The target was D,D-heptose 1,7-bisphosphate phosphatase, a bacterial enzyme that helps build a sugar of the cell's outer surface. The starting design was a nanobody, a small single-domain antibody that recognizes its target mainly through three loops, the CDRs. Every structure and every outcome below came from computation, not from the bench, so any effect on binding described here is a prediction.

Residues are numbered sequentially along each chain as shown, not by an antibody scheme.

Target sequence: MANKAIFFDRDGTLNEDVDYLYEPEKFIWVEGAVAAIRWANAHGYIVVVVTNQSGIARGYYDEAAVLRLHDWMNAQLTKHGAHIDAFYYCPHHPEAEIPAYRKPCDCRKPAPGMILRAIREHDIDPAASYLFGDGARDIEAAESAGVRGVRYTGGSLLDCVQAAVESPRYNEWI

Starting nanobody: QVQLVESGGGLVQAGGSLRLSCAASGSTSGINVMGWYRQAPGKQRELVAAIGLFGMTVYADSVKGRFTLSRDNAKNTVYLQMNSLKPEDTAVYYCNVEARRSYWGQGTQVTVSS

In its modelled pose, the nanobody lay across helices of the target, with the second loop, CDR2, at the center. Phe54 rested against the target's Asp71, Asn74 and Ala75, while the backbones of Leu53 and Phe54 hydrogen-bonded to Asp71. Met56 and Val58 covered the target's Leu67, Met56 also reaching Phe87 and Val58 reaching Glu63. From CDR1, Val33 sat on the target's Leu67 and Arg68. From CDR3, Glu98 paired its negative charge with Arg68. Two framework residues completed the contact: Tyr37, hydrogen-bonded to the target's Asp62, and Leu47, against Ala64. This was the first incumbent, the design against which each new one was compared.

## Design 1: Ala50 and Ile51

Two edits came together in CDR2: arginine in place of Ala50 and valine in place of Ile51. The pair was computed to be strongly unfavorable, and the incumbent stayed. Ala50 had lightly touched the target's Ala64 and Leu67, and Ile51 had grazed Leu67. With both edits, the model could no longer place the nanobody reliably. A long, charged arginine probably suited that tight, greasy spot poorly, but the result could not be divided between the two edits.

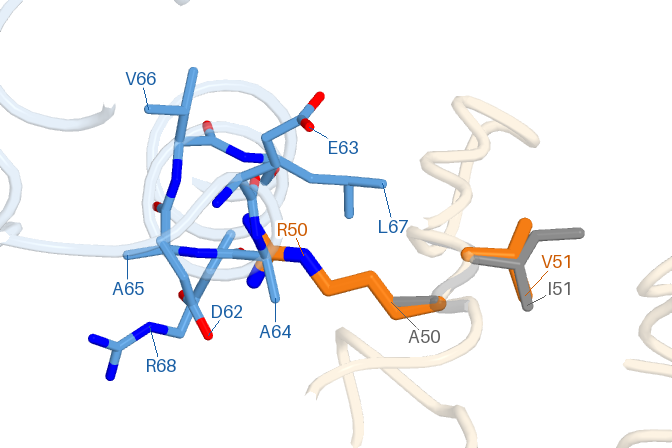
Arginine in place of Ala50 and valine in place of Ile51, laid onto the earlier design's pose near the target's Ala64 and Leu67, with old side chains gray, new ones orange and target residues blue. Each close-up shows one of several predicted models, with close polar atoms joined by dashes; a bond that most other predictions lack is treated as absent in the text.

## Design 2: Asn32

This edit put phenylalanine in place of Asn32 in CDR1. It was predicted to diminish binding greatly, so asparagine was kept. Asn32 had made only light contact with the target's Arg68, Asp71 and Trp72, and the edited design had no dependable pose. A likely reason is that phenylalanine is bulkier and cannot offer the polar group that asparagine could turn toward charged neighbors.

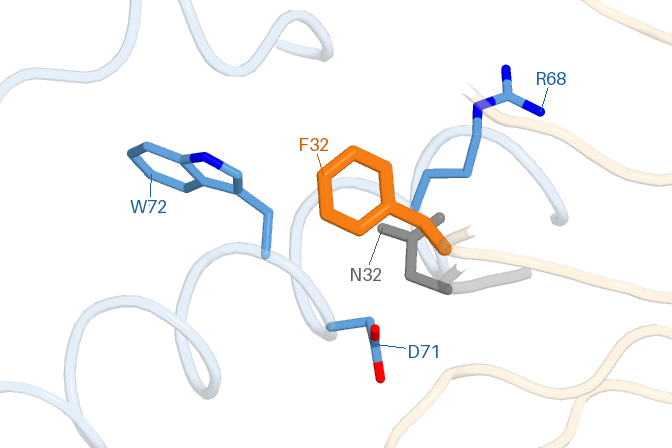
Phenylalanine in place of Asn32, with the target's Arg68, Asp71 and Trp72.

## Design 3: Phe54 and Met56

Asparagine went in place of both Phe54 and Met56, two of the main CDR2 contacts. The modelled interface deteriorated sharply, and neither edit was carried forward. Phe54 had covered the target's Asp71, Asn74 and Ala75; Met56 had touched Leu67, His70, Asp71 and Phe87. After the double edit, the model found no arrangement it could trust. Two large hydrophobic side chains had given way to small polar ones, which plausibly cost much of the buried contact, though the share owed to each remained unknown.

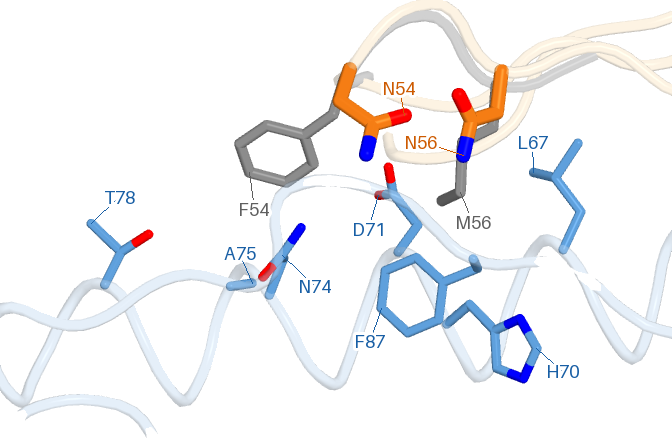
Asparagine in place of Phe54 and of Met56, laid onto the earlier design's pose beside target residues including Leu67, Asp71, Asn74, Ala75 and Phe87.

## Design 4: Val58

Here histidine took the place of Val58, near the end of CDR2. By the model, the design was much less likely to bind, and valine remained. Val58 had nestled against the target's Glu63 and Leu67, contacts that could not be traced reliably after the edit. Histidine's polar ring was probably a poorer partner for Leu67 than a compact hydrophobic side chain.

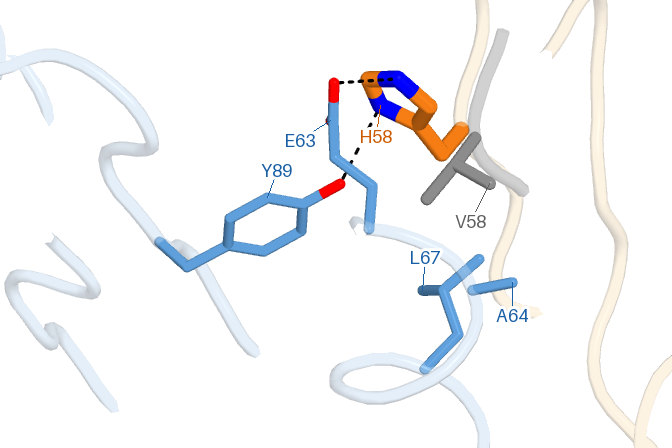
Histidine in place of Val58, with the target's Glu63, Ala64, Leu67 and Tyr89.

## Design 5: Phe54

The next edit was lysine in place of Phe54, this time with Met56 untouched. It was computed to be highly unfavorable, and the incumbent held. Phe54 had lain over the target's Asp71, Asn74 and Ala75, with a backbone hydrogen bond to Asp71. Lysine's positive charge might have been expected to suit Asp71, yet the predicted pose was lost. One inference is that this attraction could not make up for the missing hydrophobic ring.

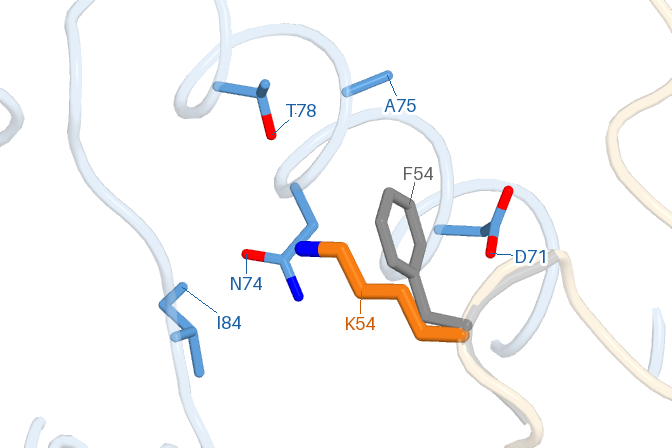
Lysine in place of Phe54, laid onto the earlier design's pose near the target's Asp71, Asn74, Ala75, Thr78 and Ile84.

## Design 6: Met56

Tyrosine in place of Met56 was the single edit in this design. The predicted loss of binding was large, so methionine stayed. Met56 had reached across the target's Leu67, His70, Asp71 and Phe87; with tyrosine, no pose emerged with confidence. Tyrosine is a big side chain and could in principle have stacked against Phe87, but its rigid ring may have fitted the space less well than flexible methionine.

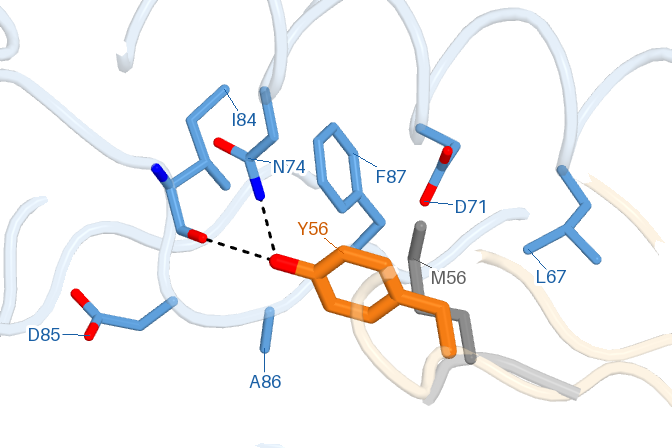
Tyrosine in place of Met56, with target residues including Leu67, Asp71 and Phe87.

## Design 7: Val58

Position 58 changed again, with arginine in place of Val58. The modelled interface deteriorated badly, and the edit was dropped. Valine's contacts had been with the target's Glu63 and Leu67. Arginine could have offered Glu63 an opposite charge, but the model still could not settle the complex. As with histidine, the likely trouble was a larger, polar side chain where a small hydrophobic one had met Leu67.

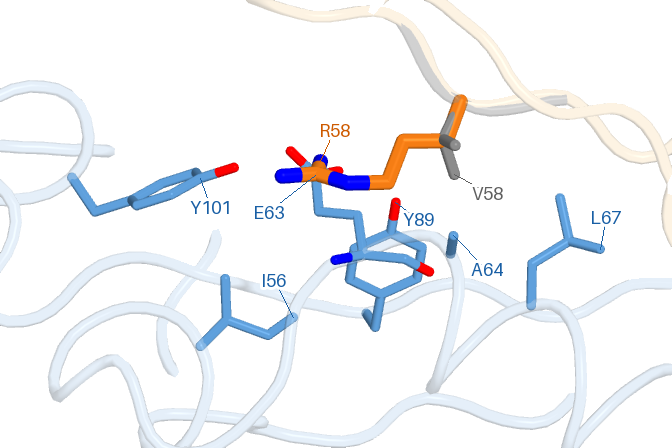
Arginine in place of Val58, laid onto the earlier design's pose near the target's Glu63, Ala64, Leu67 and Tyr89.

## Design 8: Ala50

Glycine in place of Ala50 removed just one methyl group from CDR2. Even so, the design was far less likely to bind, by the model, and alanine was retained. Ala50 had made only slight contact with the target's Ala64 and Leu67, and the edited nanobody had no firm placement. Those light touches hardly account for so large a drop; glycine's greater backbone flexibility is one possible contributor.

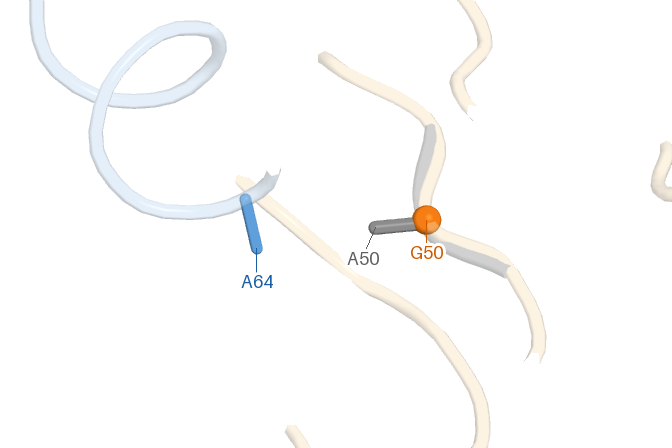
Glycine in place of Ala50, laid onto the earlier design's pose beside the target's Ala64.

## Design 9: Val33

In CDR1, leucine went in place of Val33, a modest increase in size with no change in hydrophobic character. It was computed to be unfavorable, though less drastically than the edits before it, and valine stayed. Leu33 still covered the target's Leu67 and Arg68, just as Val33 had. Elsewhere, however, the nanobody's Leu47 lost its contact with the target's Ala64. The slightly larger side chain may have shifted the fit nearby.

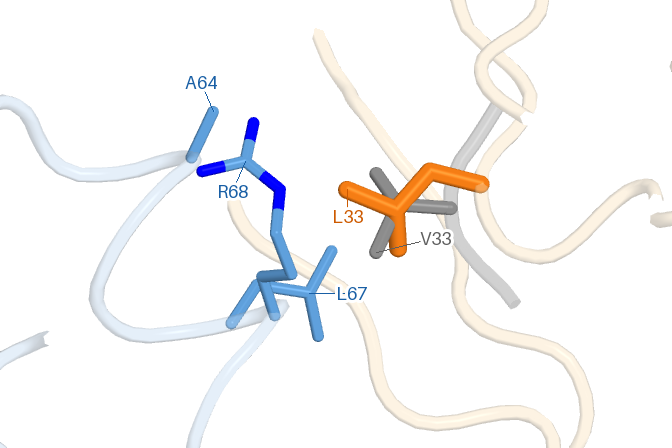
Leucine in place of Val33, with the target's Ala64, Leu67 and Arg68.

## Design 10: Leu53

Serine in place of Leu53 exchanged a greasy CDR2 side chain for a small polar one. This edit was predicted to boost binding greatly, and it became part of the new incumbent. Leu53 had met the target's Asp71 only through a backbone hydrogen bond. Ser53 kept that bond and added another to the same residue, while the nanobody's Asn32 now also hydrogen-bonded to Asp71 and pressed against it. Small polar groups probably suited this negatively charged aspartate better than leucine did.

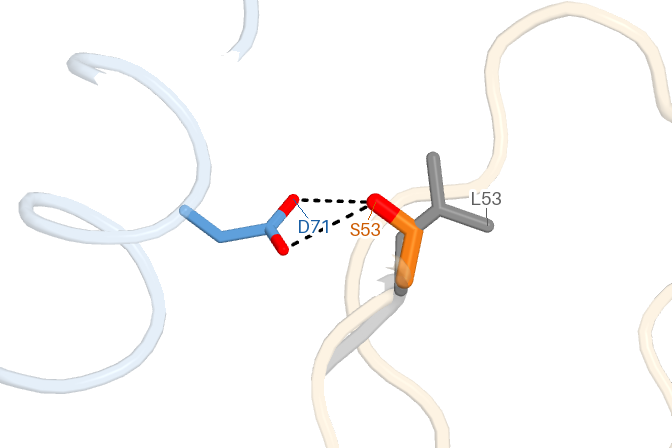
Serine in place of Leu53, with the target's Asp71.

## Design 11: Phe54 and Tyr59

With Ser53 in place, two CDR2 edits arrived together: tyrosine in place of Phe54 and phenylalanine in place of Tyr59. The pair was computed to be very unfavorable, and the incumbent was unchanged. Tyr54 kept all of Phe54's contacts with the target's Asp71, Asn74 and Ala75. Phe59 brushed Glu63, where Tyr59 had made no steady contact, and Leu47 also gained Glu63. Against this, Asn32 lost its hold on Asp71. That loss may have mattered, but the contacts did not show which edit was responsible.

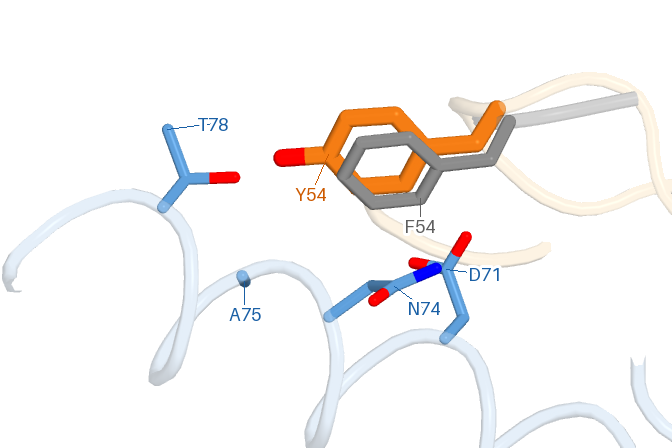
Tyrosine in place of Phe54, with the target's Asp71, Asn74, Ala75 and Thr78.

## Design 12: Gly52

Valine in place of Gly52 added a branched side chain to CDR2. The predicted binding fell steeply, and glycine was kept. Gly52 had lightly met the target's Leu67 and Asp71, and after the edit the model gave no pose worth relying on. A plausible reason is crowding: glycine has no side chain, so valine needed room that may not have existed there.

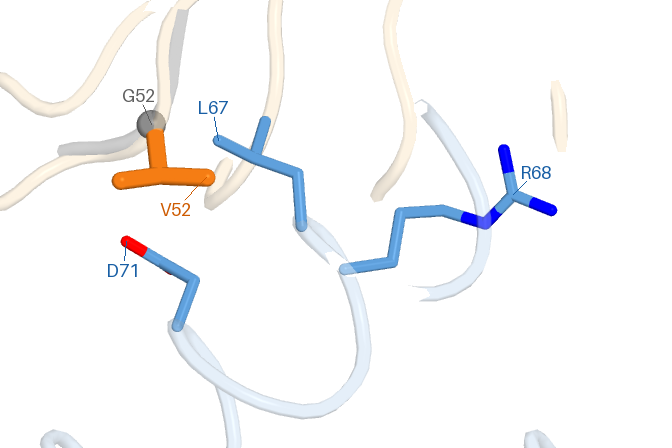
Valine in place of Gly52, laid onto the earlier design's pose near the target's Leu67, Arg68 and Asp71.

## Design 13: Ala50

This design carried lysine in place of Ala50. By the model it was much less likely to bind, so alanine survived once more. In the incumbent, Ala50 had just grazed the target's Leu67; with lysine, the complex could not be placed confidently. Like arginine in the earlier double edit, lysine brought length and positive charge to a position that had held a very small, uncharged side chain, and that mismatch was the probable cause.

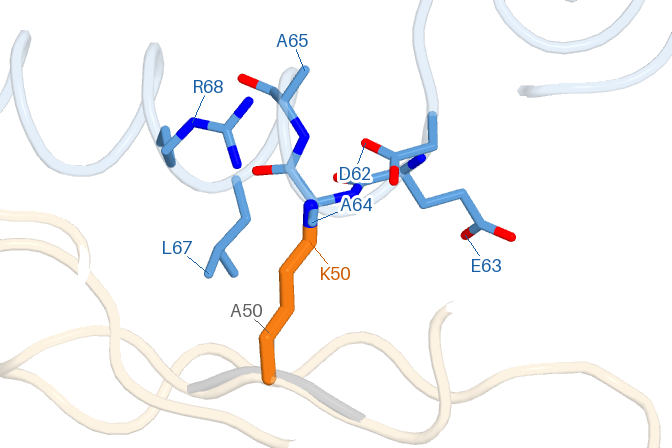
Lysine in place of Ala50, laid onto the earlier design's pose beside target residues including Ala64, Leu67 and Arg68.

## Design 14: Val58 and Arg101

Isoleucine in place of Val58 was paired with glycine in place of Arg101 in CDR3. The modelled interface improved, and both edits entered the incumbent. Ile58 kept Val58's contacts with the target's Glu63 and Leu67 and extended them to Ala64 and Tyr89. Position 101 had no steady target contact before or after. The extra hydrophobic reach of isoleucine offers a likely explanation, but the glycine's contribution was never separated from it.

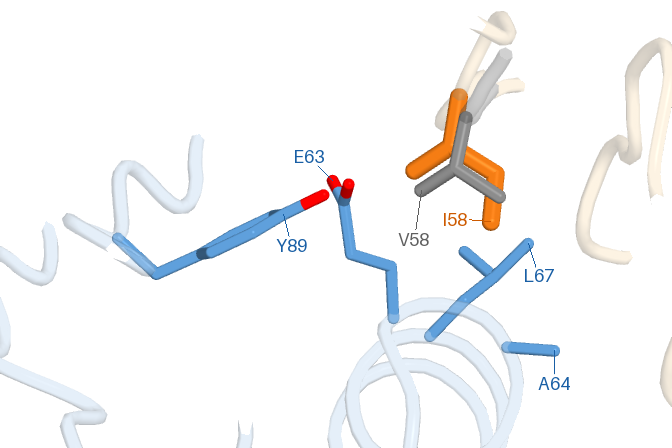
Isoleucine in place of Val58, with the target's Glu63, Ala64, Leu67 and Tyr89.

## Design 15: Glu98

Glycine in place of Glu98 took a negative charge out of CDR3. It was computed to be favorable, and the edit was adopted. Glu98 had leaned on the target's Arg68, an apparently well-matched partner, whereas Gly98 only skimmed it. In exchange, the nanobody's Tyr37 hydrogen-bonded to the target's Asp62 and Arg68, and Val33 reached Asp71. Removing the larger side chain may have made room for these contacts, which would explain why losing an opposite charge did no predicted harm.

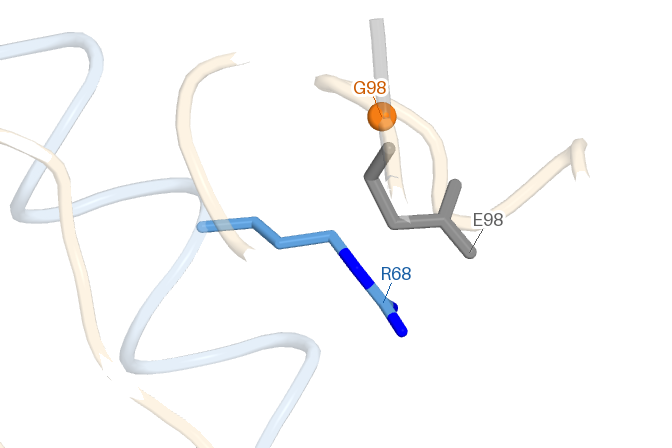
Glycine in place of Glu98, with the target's Arg68.

## The best design and what the target wanted

The last incumbent was the best overall, predicted to be far better than the starting design. It carried serine at 53, isoleucine at 58, glycine at 98 and glycine at 101.

Final nanobody: QVQLVESGGGLVQAGGSLRLSCAASGSTSGINVMGWYRQAPGKQRELVAAIGSFGMTIYADSVKGRFTLSRDNAKNTVYLQMNSLKPEDTAVYYCNVGARGSYWGQGTQVTVSS

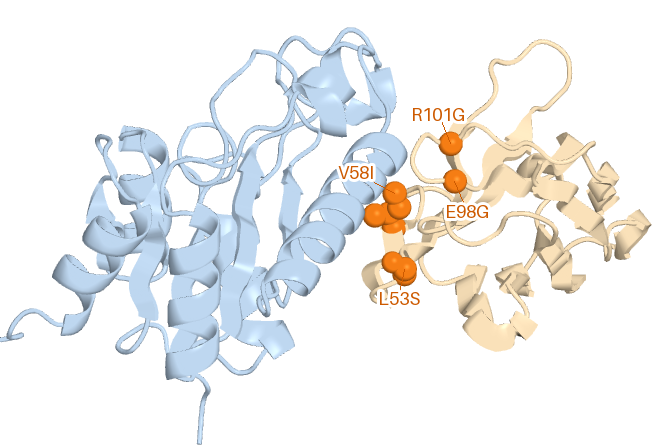
The whole final complex, with the target pale blue, the nanobody pale orange and the side chains that differ from the start shown as orange spheres.

The predictions favored a binder whose CDR2 combined hydrophobic cover with small polar groups. Phenylalanine at 54 and methionine at 56 covered the target's helix surface and Phe87, and every replacement tested there scored far worse, although some were tested only in pairs. At 58, a compact hydrophobic side chain was favored over histidine or arginine; isoleucine looked better than valine, with the doubt that it arrived alongside glycine at 101.

Around the target's Asp71, the predictions favored serine at 53 and asparagine at 32. Near Leu67, they favored alanine at 50, since both glycine and long charged side chains fared badly, and glycine at 52 rather than valine. Valine at 33 was preferred to leucine. At 98, glycine was favored over glutamate despite the nearby Arg68, a reminder that a matched charge pair is not always worth its space.

Other contacts in the final model were never tested by edits: Tyr37 with Asp62 and Arg68, Leu47 with Glu63 and Ala64, Asn96 with Arg68, and the salt bridges from Asp61 to the target's Lys103 and from Arg100 to its Glu25. Keeping them was the cautious choice. Above all, the predictions advised against bulk or charge at the tight CDR2 positions 50 and 52, and against polar replacements for its hydrophobic contacts.